# Fitting a nanobody to a phosphotransferase EIIB domain

How does a binder cover greasy side chains without stranding the polar groups beside them? That is the problem at this site on a phosphotransferase system EIIB component type 2/3 domain-containing protein from the Terrabacteria group. Leucine and methionine lie among charged residues and loop backbone, and any polar group that loses its water needs a new partner.

The target sequence: MSAKILCACANGSGTSLMMQLTVERVVKKLNMDVSEVHHCALAEGTSTATKFDIACFPRNFENMFKSAADSGTVICIPLKNVLSDKEIEEKFIEAGLDKKFAK

The starting nanobody: QWQLVESGGGLVQAGGSLRLSCTASGFEIEDIIGGWYRQTAGNEREWVAFIFEDGYIRYADSVKGRFTISRDNAKNTVYLQMNSLKPEDTAVYYCAAHDTDGEKFEEYWGQGTPVTVSS

In silico complex, binder last:
Amino acid sequence: MSAKILCACANGSGTSLMMQLTVERVVKKLNMDVSEVHHCALAEGTSTATKFDIACFPRNFENMFKSAADSGTVICIPLKNVLSDKEIEEKFIEAGLDKKFAK
Amino acid sequence: QWQLVESGGGLVQAGGSLRLSCTASGFEIEDIIGGWYRQTAGNEREWVAFIFEDGYIRYADSVKGRFTISRDNAKNTVYLQMNSLKPEDTAVYYCAAHDTDGEKFEEYWGQGTPVTVSS
Repeated sequence: MSAKILCACANGSGTSLMMQLTVERVVKKLNMDVSEVHHCALAEGTSTATKFDIACFPRNFENMFKSAADSGTVICIPLKNVLSDKEIEEKFIEAGLDKKFAK
Repeated sequence: QWQLVESGGGLVQAGGSLRLSCTASGFEIEDIIGGWYRQTAGNEREWVAFIFEDGYIRYADSVKGRFTISRDNAKNTVYLQMNSLKPEDTAVYYCAAHDTDGEKFEEYWGQGTPVTVSS
């Protein structure tokens, strides 16, 4: 099952890309089947989140993603440190994403 | 209070080399992710290379094998060694630092240093 992953961040054009690069490292380590990792600003992220299987964003903006999370169509992963591969890996495993989207 | 100062840009002939430097003040470069972006006329700013806190390095495919990023924590400086330069590498190069403590995310940018590669 192939996952589409969204990475959204508030504070600039480069940070969401850095999240994407970090997520790509984690999904490779976890041997996940991923067809797309997309990076964007929070405004685009909140409006498009339901088009993805997984959405990653800073924990302090979790309220902006509440509608998407409540929809049941996307698994939302709020992150304390959006660039921590250790936290991303732990949260993906905790949410069962490594099994759900196994290669 | 937090500053990044780039240096080392200029004019160079194709096949040549330049080393860009980015010196931080107000924070320790070893505690953050540092890297380089570039922007050509009429295009979006694109990433070039990053070095993470733990020393992990990523390069854009277009520069892999030609550019080397490194960090000198004693000098609070990130370097980009650019070898085998091509006219396509002509751009304004920006140093960036990413301070991510989970609840808040900050980006810091230098003012840019122009690089021109002549054929």

All structures and binding outcomes here come from computation, not measurement. Residues are numbered sequentially along each chain, not by an antibody scheme.

## Step 1: H98S

Relative to the starting design, H98S is predicted to bind worse. It replaces a ring in the nanobody's third binding loop, CDR3, with a small hydroxyl side chain. Neither version docks reliably, so contacts cannot explain the loss.

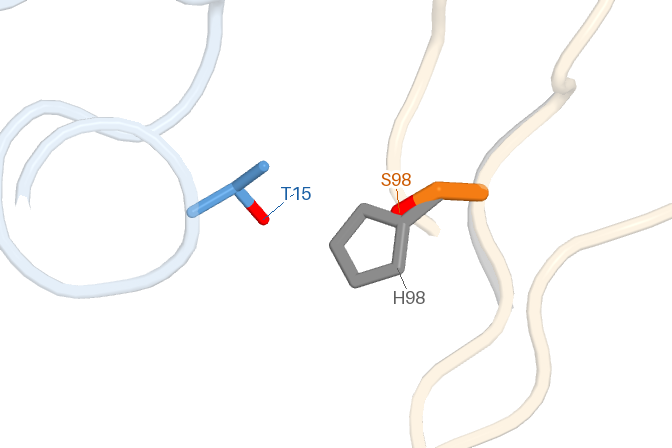
H98S near target Thr15, with the old binder laid onto the new pose, the old side chain gray, the new one orange and the target blue. In every panel, a dashed line is a polar contact in that particular model; some don't hold up in repeat predictions, and the text doesn't count them.

## Step 2: Y56H

Evaluated in the model, Y56H hurts binding. This CDR2 position keeps an aromatic ring, though a smaller, more polar one. Its placement is uncertain both before and after.

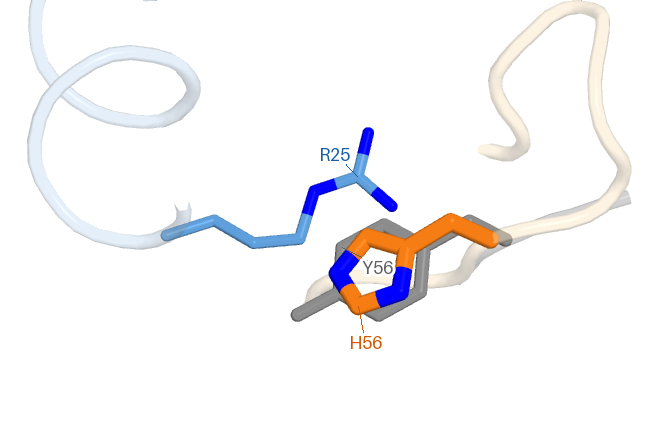
Y56H beside target Arg25.

## Step 3: Y56Q

Per the model, Y56Q probably impairs recognition of the target. A flexible amide replaces the same ring, again with no dependable structure to interpret. Tyr56 stays.

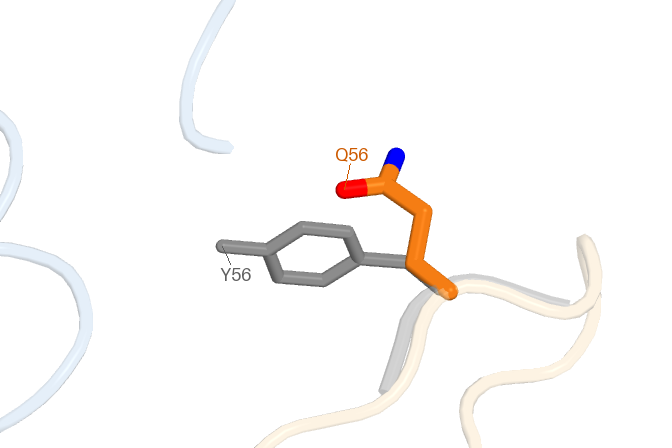
Y56Q, with the old binder laid onto the new pose and no target residue close enough to draw.

## Step 4: H98F

Versus the starting design, H98F is predicted to be about an equally good binder. Phenylalanine keeps a ring in CDR3, which may be why it is tolerated where serine is not, but the docking remains unsettled. His98 is kept.

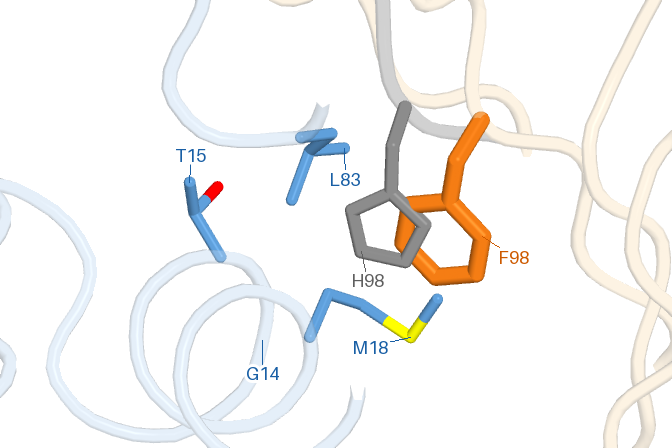
H98F among target Gly14, Thr15, Met18 and Leu83.

## Step 5: R58Q

Against this target, R58Q is modelled as a worse binder than the starting design. CDR2 loses a positive charge, but neither structure is trustworthy enough to identify a partner for it. The start remains the best design so far.

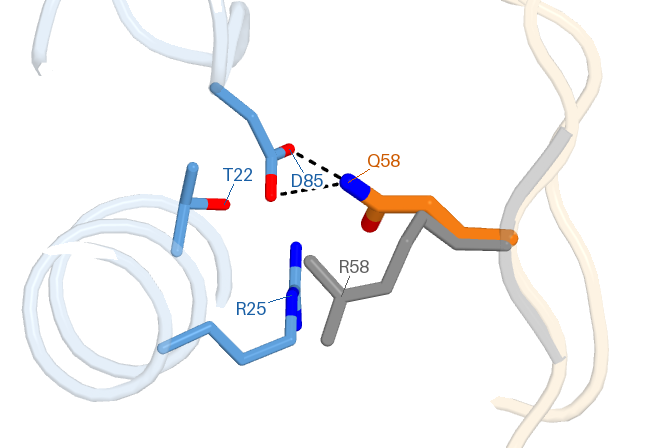
R58Q near target Thr22, Arg25 and Asp85, with the old binder laid onto the new pose.

## Step 6: D99A

D99A is predicted to enhance affinity greatly. With alanine replacing this CDR3 aspartate, the nanobody takes up a well-defined position on the target.

Ala99 itself only grazes target Leu83, so the benefit probably comes from what is removed. A carboxylate may be costly to bury beside a leucine, or may bend the loop unhelpfully. D99A is carried forward.

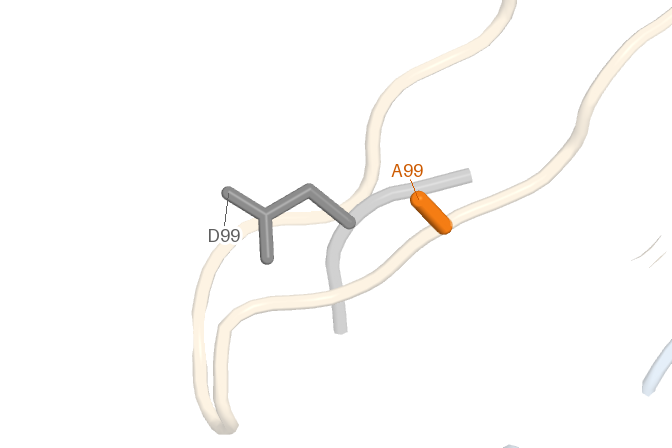
D99A, with no target residue close enough to draw.

## Step 7: H98F

Relative to the best design so far, now carrying Ala99, H98F is expected to bind worse. Either ring rests against target Gly14 and Met18. The variant even adds contacts, from binder Phe105 to target Leu83 and through a hydrogen bond from binder Glu107 to target Thr15, so contacts do not explain the decline. His98 stays: a mutation that is neutral in one background can carry a cost in another.

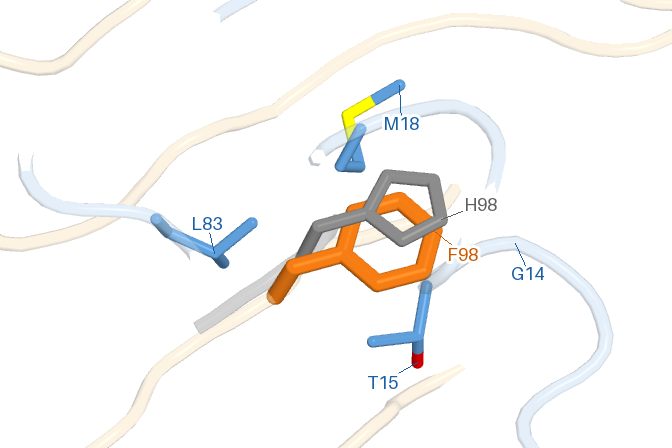
H98F with target Gly14, Thr15, Met18 and Leu83.

## Step 8: Y56I

In the calculation, Y56I hurts binding badly. Binder Tyr56 lies against target Arg25, and with isoleucine the complex is no longer well defined. A broad aromatic face suits arginine's flat, charged end, which may also be why histidine and glutamine fall short here.

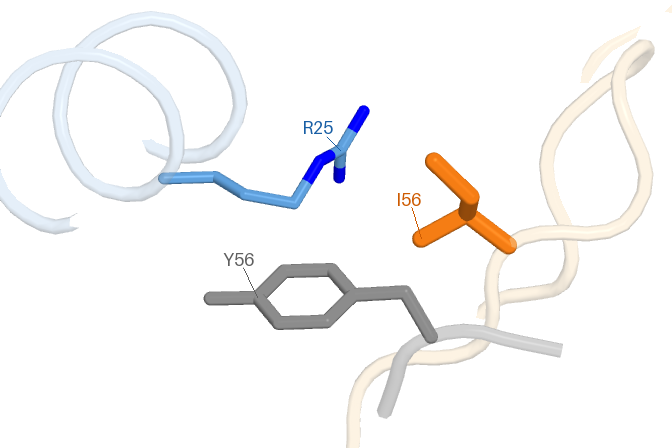
Y56I beside target Arg25.

## Step 9: F52I

Per the model, F52I severely impairs recognition. Phe52 in CDR2 only brushes Leu21, Thr22 and Arg25 on the target's helix, yet isoleucine leaves the nanobody without a reliable placement. Light contact does not make a residue dispensable.

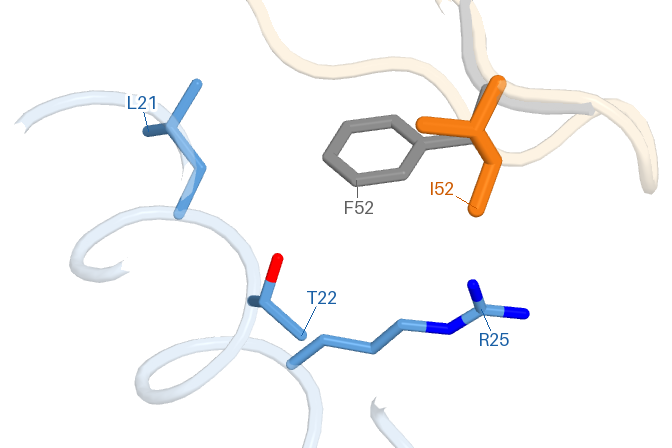
F52I laid onto the earlier design's pose, near target Leu21, Thr22 and Arg25.

## Step 10: F52V

Versus the best design so far, F52V is predicted to be much the weaker binder. The light touch on the helix again gives way to uncertain docking. If phenylalanine only just reaches the target, these branched side chains may be too short. Phe52 stays.

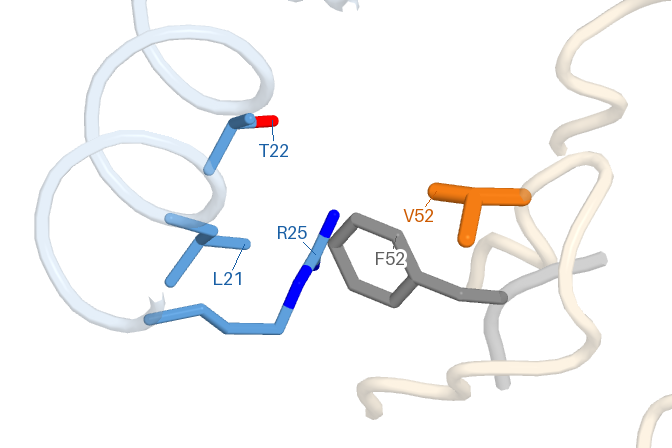
F52V near target Leu21, Thr22 and Arg25.

## Step 11: F50M

F50M is modelled as a worse binder than the best design so far. Phe50 in CDR2 sits against target Met18. Methionine keeps that contact and reaches target Leu21, while binder Glu103 meets target Lys80. The added contacts do not account for the loss, though a rigid ring may support Met18 better than a flexible chain does.

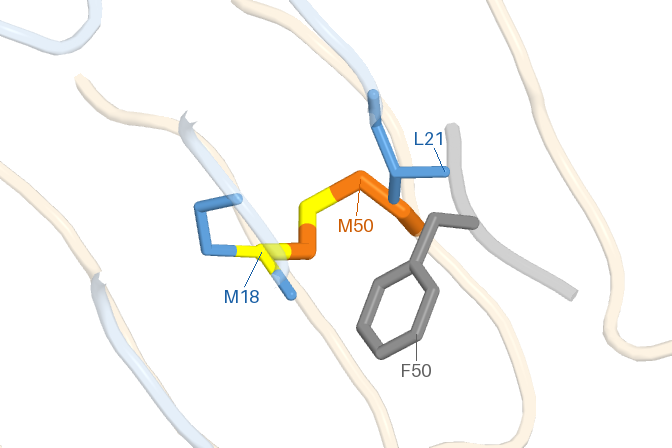
F50M against target Met18 and Leu21.

## Step 12: F52W

F52W is computed to be affinity-enhancing. Where phenylalanine skims the target's helix, tryptophan settles against its Leu21. Elsewhere, binder Glu103 gains contact with target Lys80, and binder Phe105 leaves target Val82. The larger ring plausibly closes a gap, consistent with the losses for isoleucine and valine. F52W joins D99A.

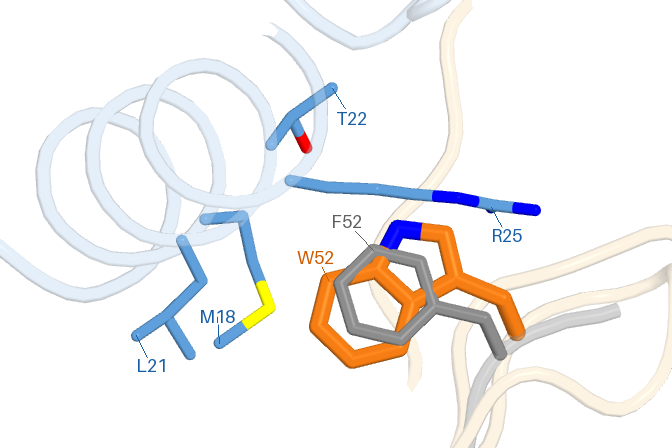
F52W with target Met18, Leu21, Thr22 and Arg25.

## Step 13: F50L, Y56A and F105Y

Relative to the best design so far, F50L with Y56A and F105Y is predicted to bind far worse. The original rings touch target Met18, Arg25 and Thr15, respectively, and the variant has no dependable placement. Earlier steps cast suspicion on the changes at 50 and 56, but the effects cannot be separated.

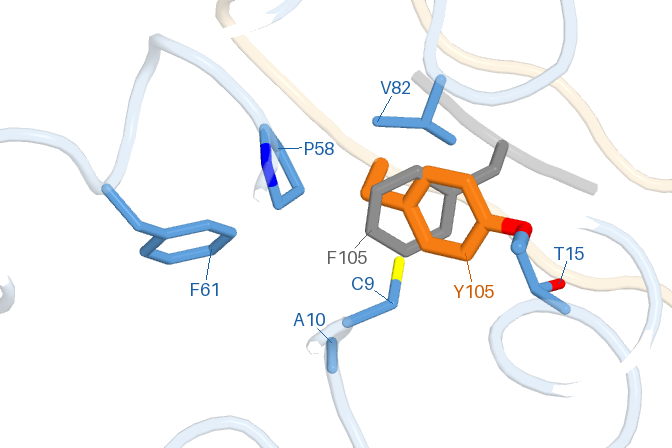
F105Y near target Cys9, Ala10, Thr15, Pro58, Phe61 and Val82.

## Step 14: T100V, G102D and F105E

Evaluated together, the CDR3 mutations T100V, G102D and F105E help predicted binding. Val100 keeps threonine's packing against target Asn81 and Leu83 but gives up its hydrogen bond to Asn81. Position 102 makes no lasting target contact as either glycine or aspartate.

Glu105 retains phenylalanine's contact with target Thr15, adds Cys9 and Ala10, and hydrogen-bonds to the backbone of Ala10 and Asn11. Backbone NH groups are natural partners for a carboxylate, so this target loop may offer an anion a home. Meanwhile, binder Trp52 gains a hydrogen bond to target Thr22, and binder Tyr37 leaves target Leu17.

Glu105 is a tempting explanation, but no variant isolates it. All three mutations are carried forward.

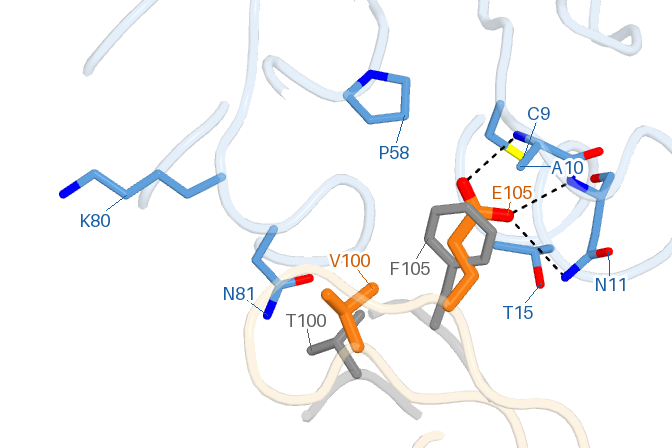
F105E and T100V with target Cys9, Ala10, Asn11, Thr15, Pro58, Lys80 and Asn81.

## Step 15: E107N

Per the model, E107N probably leaves recognition intact. Glu107 in CDR3 rests on target Gly14, whereas asparagine hydrogen-bonds to the side chain and backbone of target Thr15. Binder Tyr37 also regains target Leu17. The new bonds may merely repay the cost of displacing water, and Glu107 is kept.

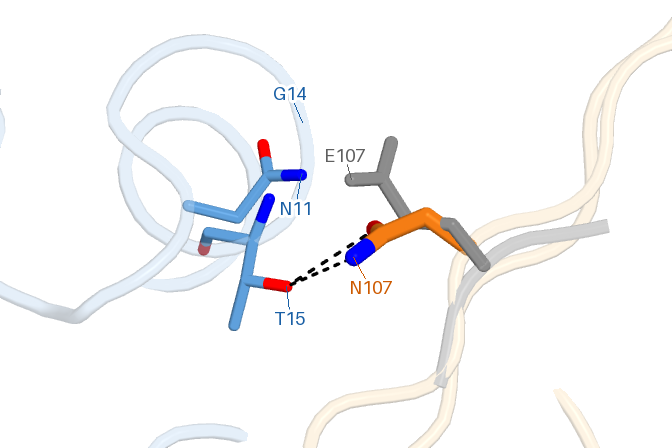
E107N near target Asn11, Gly14 and Thr15.

## Step 16: R58Q

Versus the best design so far, R58Q is expected to be the weaker binder. This time the structure suggests a reason: binder Arg58 forms a salt bridge with target Glu24, while neutral glutamine only grazes Glu24 and Leu21. Arg58 stays.

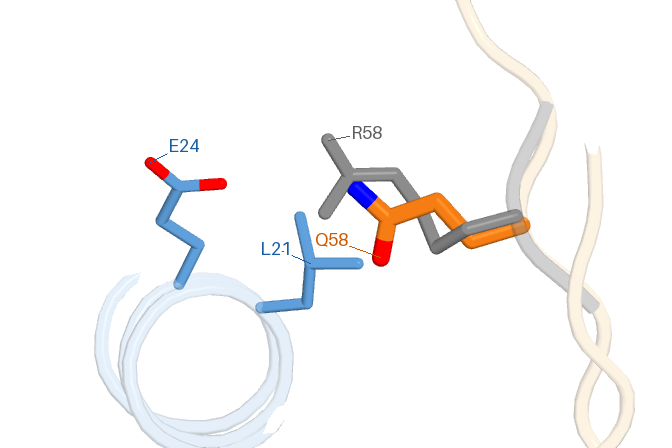
R58Q beside target Leu21 and Glu24.

## Step 17: A99V

A99V is predicted to lower affinity sharply. Alanine lightly touches target Leu83, but the larger valine finds no consistent contact. Binder Tyr37 gains target Gly14, binder Phe50 gains target Leu17 and Leu21, and binder Glu103 loses its packing against target Arg59.

These scattered changes suggest that extra bulk shifts the loop. With aspartate also disfavored, position 99 seems to need a small side chain as much as an uncharged one.

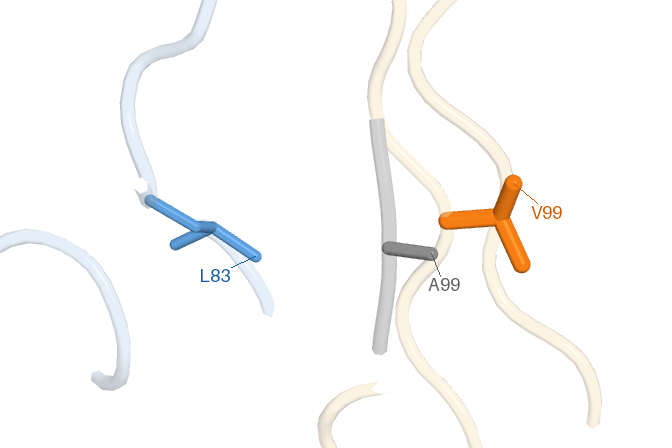
A99V near target Leu83.

## Step 18: R58H, E105V and E107V

The variant with R58H, E105V and E107V is modelled as a far worse binder than the best design so far. His58 meets target Leu21 but lacks the salt bridge to Glu24. Val105 keeps target Thr15 and bonds to Asn11 through its own backbone, but loses glutamate's hold on the loop. Val107 leaves target Gly14 and just brushes Thr15.

Elsewhere, binder Phe50 and Trp52 pick up target Leu21 and Met18, respectively. Binder Trp47 and His98 lose target Leu21 and Gly14, and Trp52 loses its bond to target Thr22. Greasy contacts seem a poor trade for matched polar ones, though no single mutation can be blamed.

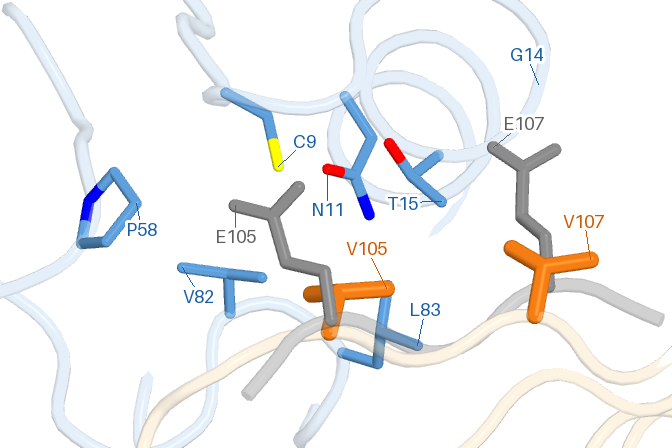
E105V and E107V with target Cys9, Asn11, Gly14, Thr15, Pro58, Val82 and Leu83.

## Step 19: F50I, Y56N and E105R

Relative to the best design so far, F50I with Y56N and E105R is predicted to bind far worse. It removes the rings against target Met18 and Arg25 and reverses the charge facing target Ala10 and Asn11. No reliable docking remains, and any of the changes could be responsible.

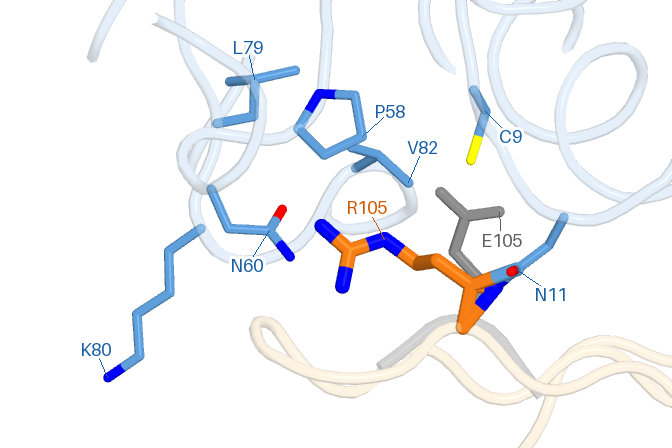
E105R near target Cys9, Asn11, Pro58, Asn60, Leu79, Lys80 and Val82.

## The final design: F52W, D99A, T100V, G102D and F105E

The best design overall comes from step 14. It has a confidently modelled interface and is predicted to bind far better than the start.

Its sequence: QWQLVESGGGLVQAGGSLRLSCTASGFEIEDIIGGWYRQTAGNEREWVAFIWEDGYIRYADSVKGRFTISRDNAKNTVYLQMNSLKPEDTAVYYCAAHAVDDEKEEEYWGQGTPVTVSS

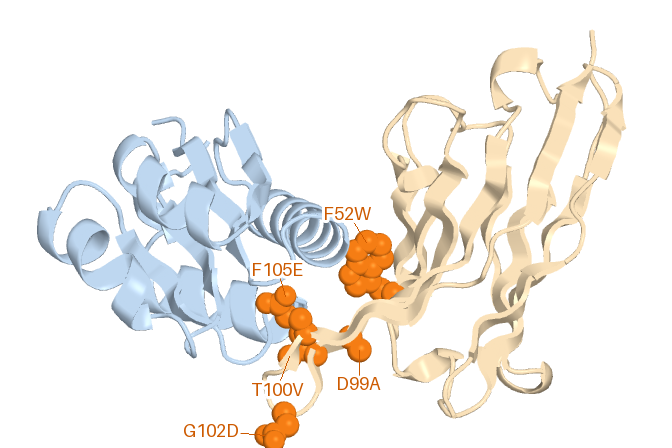
The final complex, with the target pale blue, the binder pale orange and side chains that differ from the start as orange spheres.

## What this target wants

Along the target's helix, the predictions favor aromatic cover: framework Trp47 on Leu17 and Leu21, Phe50 on Met18, Trp52 on Leu21 and Thr22, Tyr56 on Arg25, and His98 on Gly14 and Met18. Nonpolar binder residues Ile33 and Val100 cover target Leu83.

Around that patch, they favor matched polar partners. Binder Arg58 pairs with target Glu24, and binder Glu105 with the backbone of Ala10 and Asn11, although position 105 changes only alongside other mutations. Binder Asp54 and Glu103 form salt bridges with target Arg25 and Arg59, with Asp54 also near the like charge of target Asp85. Their roles, like those of Ile33 and Trp47, rest on the modelled structure alone.

The predictions argue against removing the rings at 50, 52 and 56, neutralizing Arg58, or choosing a mutation just because it adds contacts. At position 99, they strongly favor a small alanine over aspartate or valine, even though it hardly touches the target.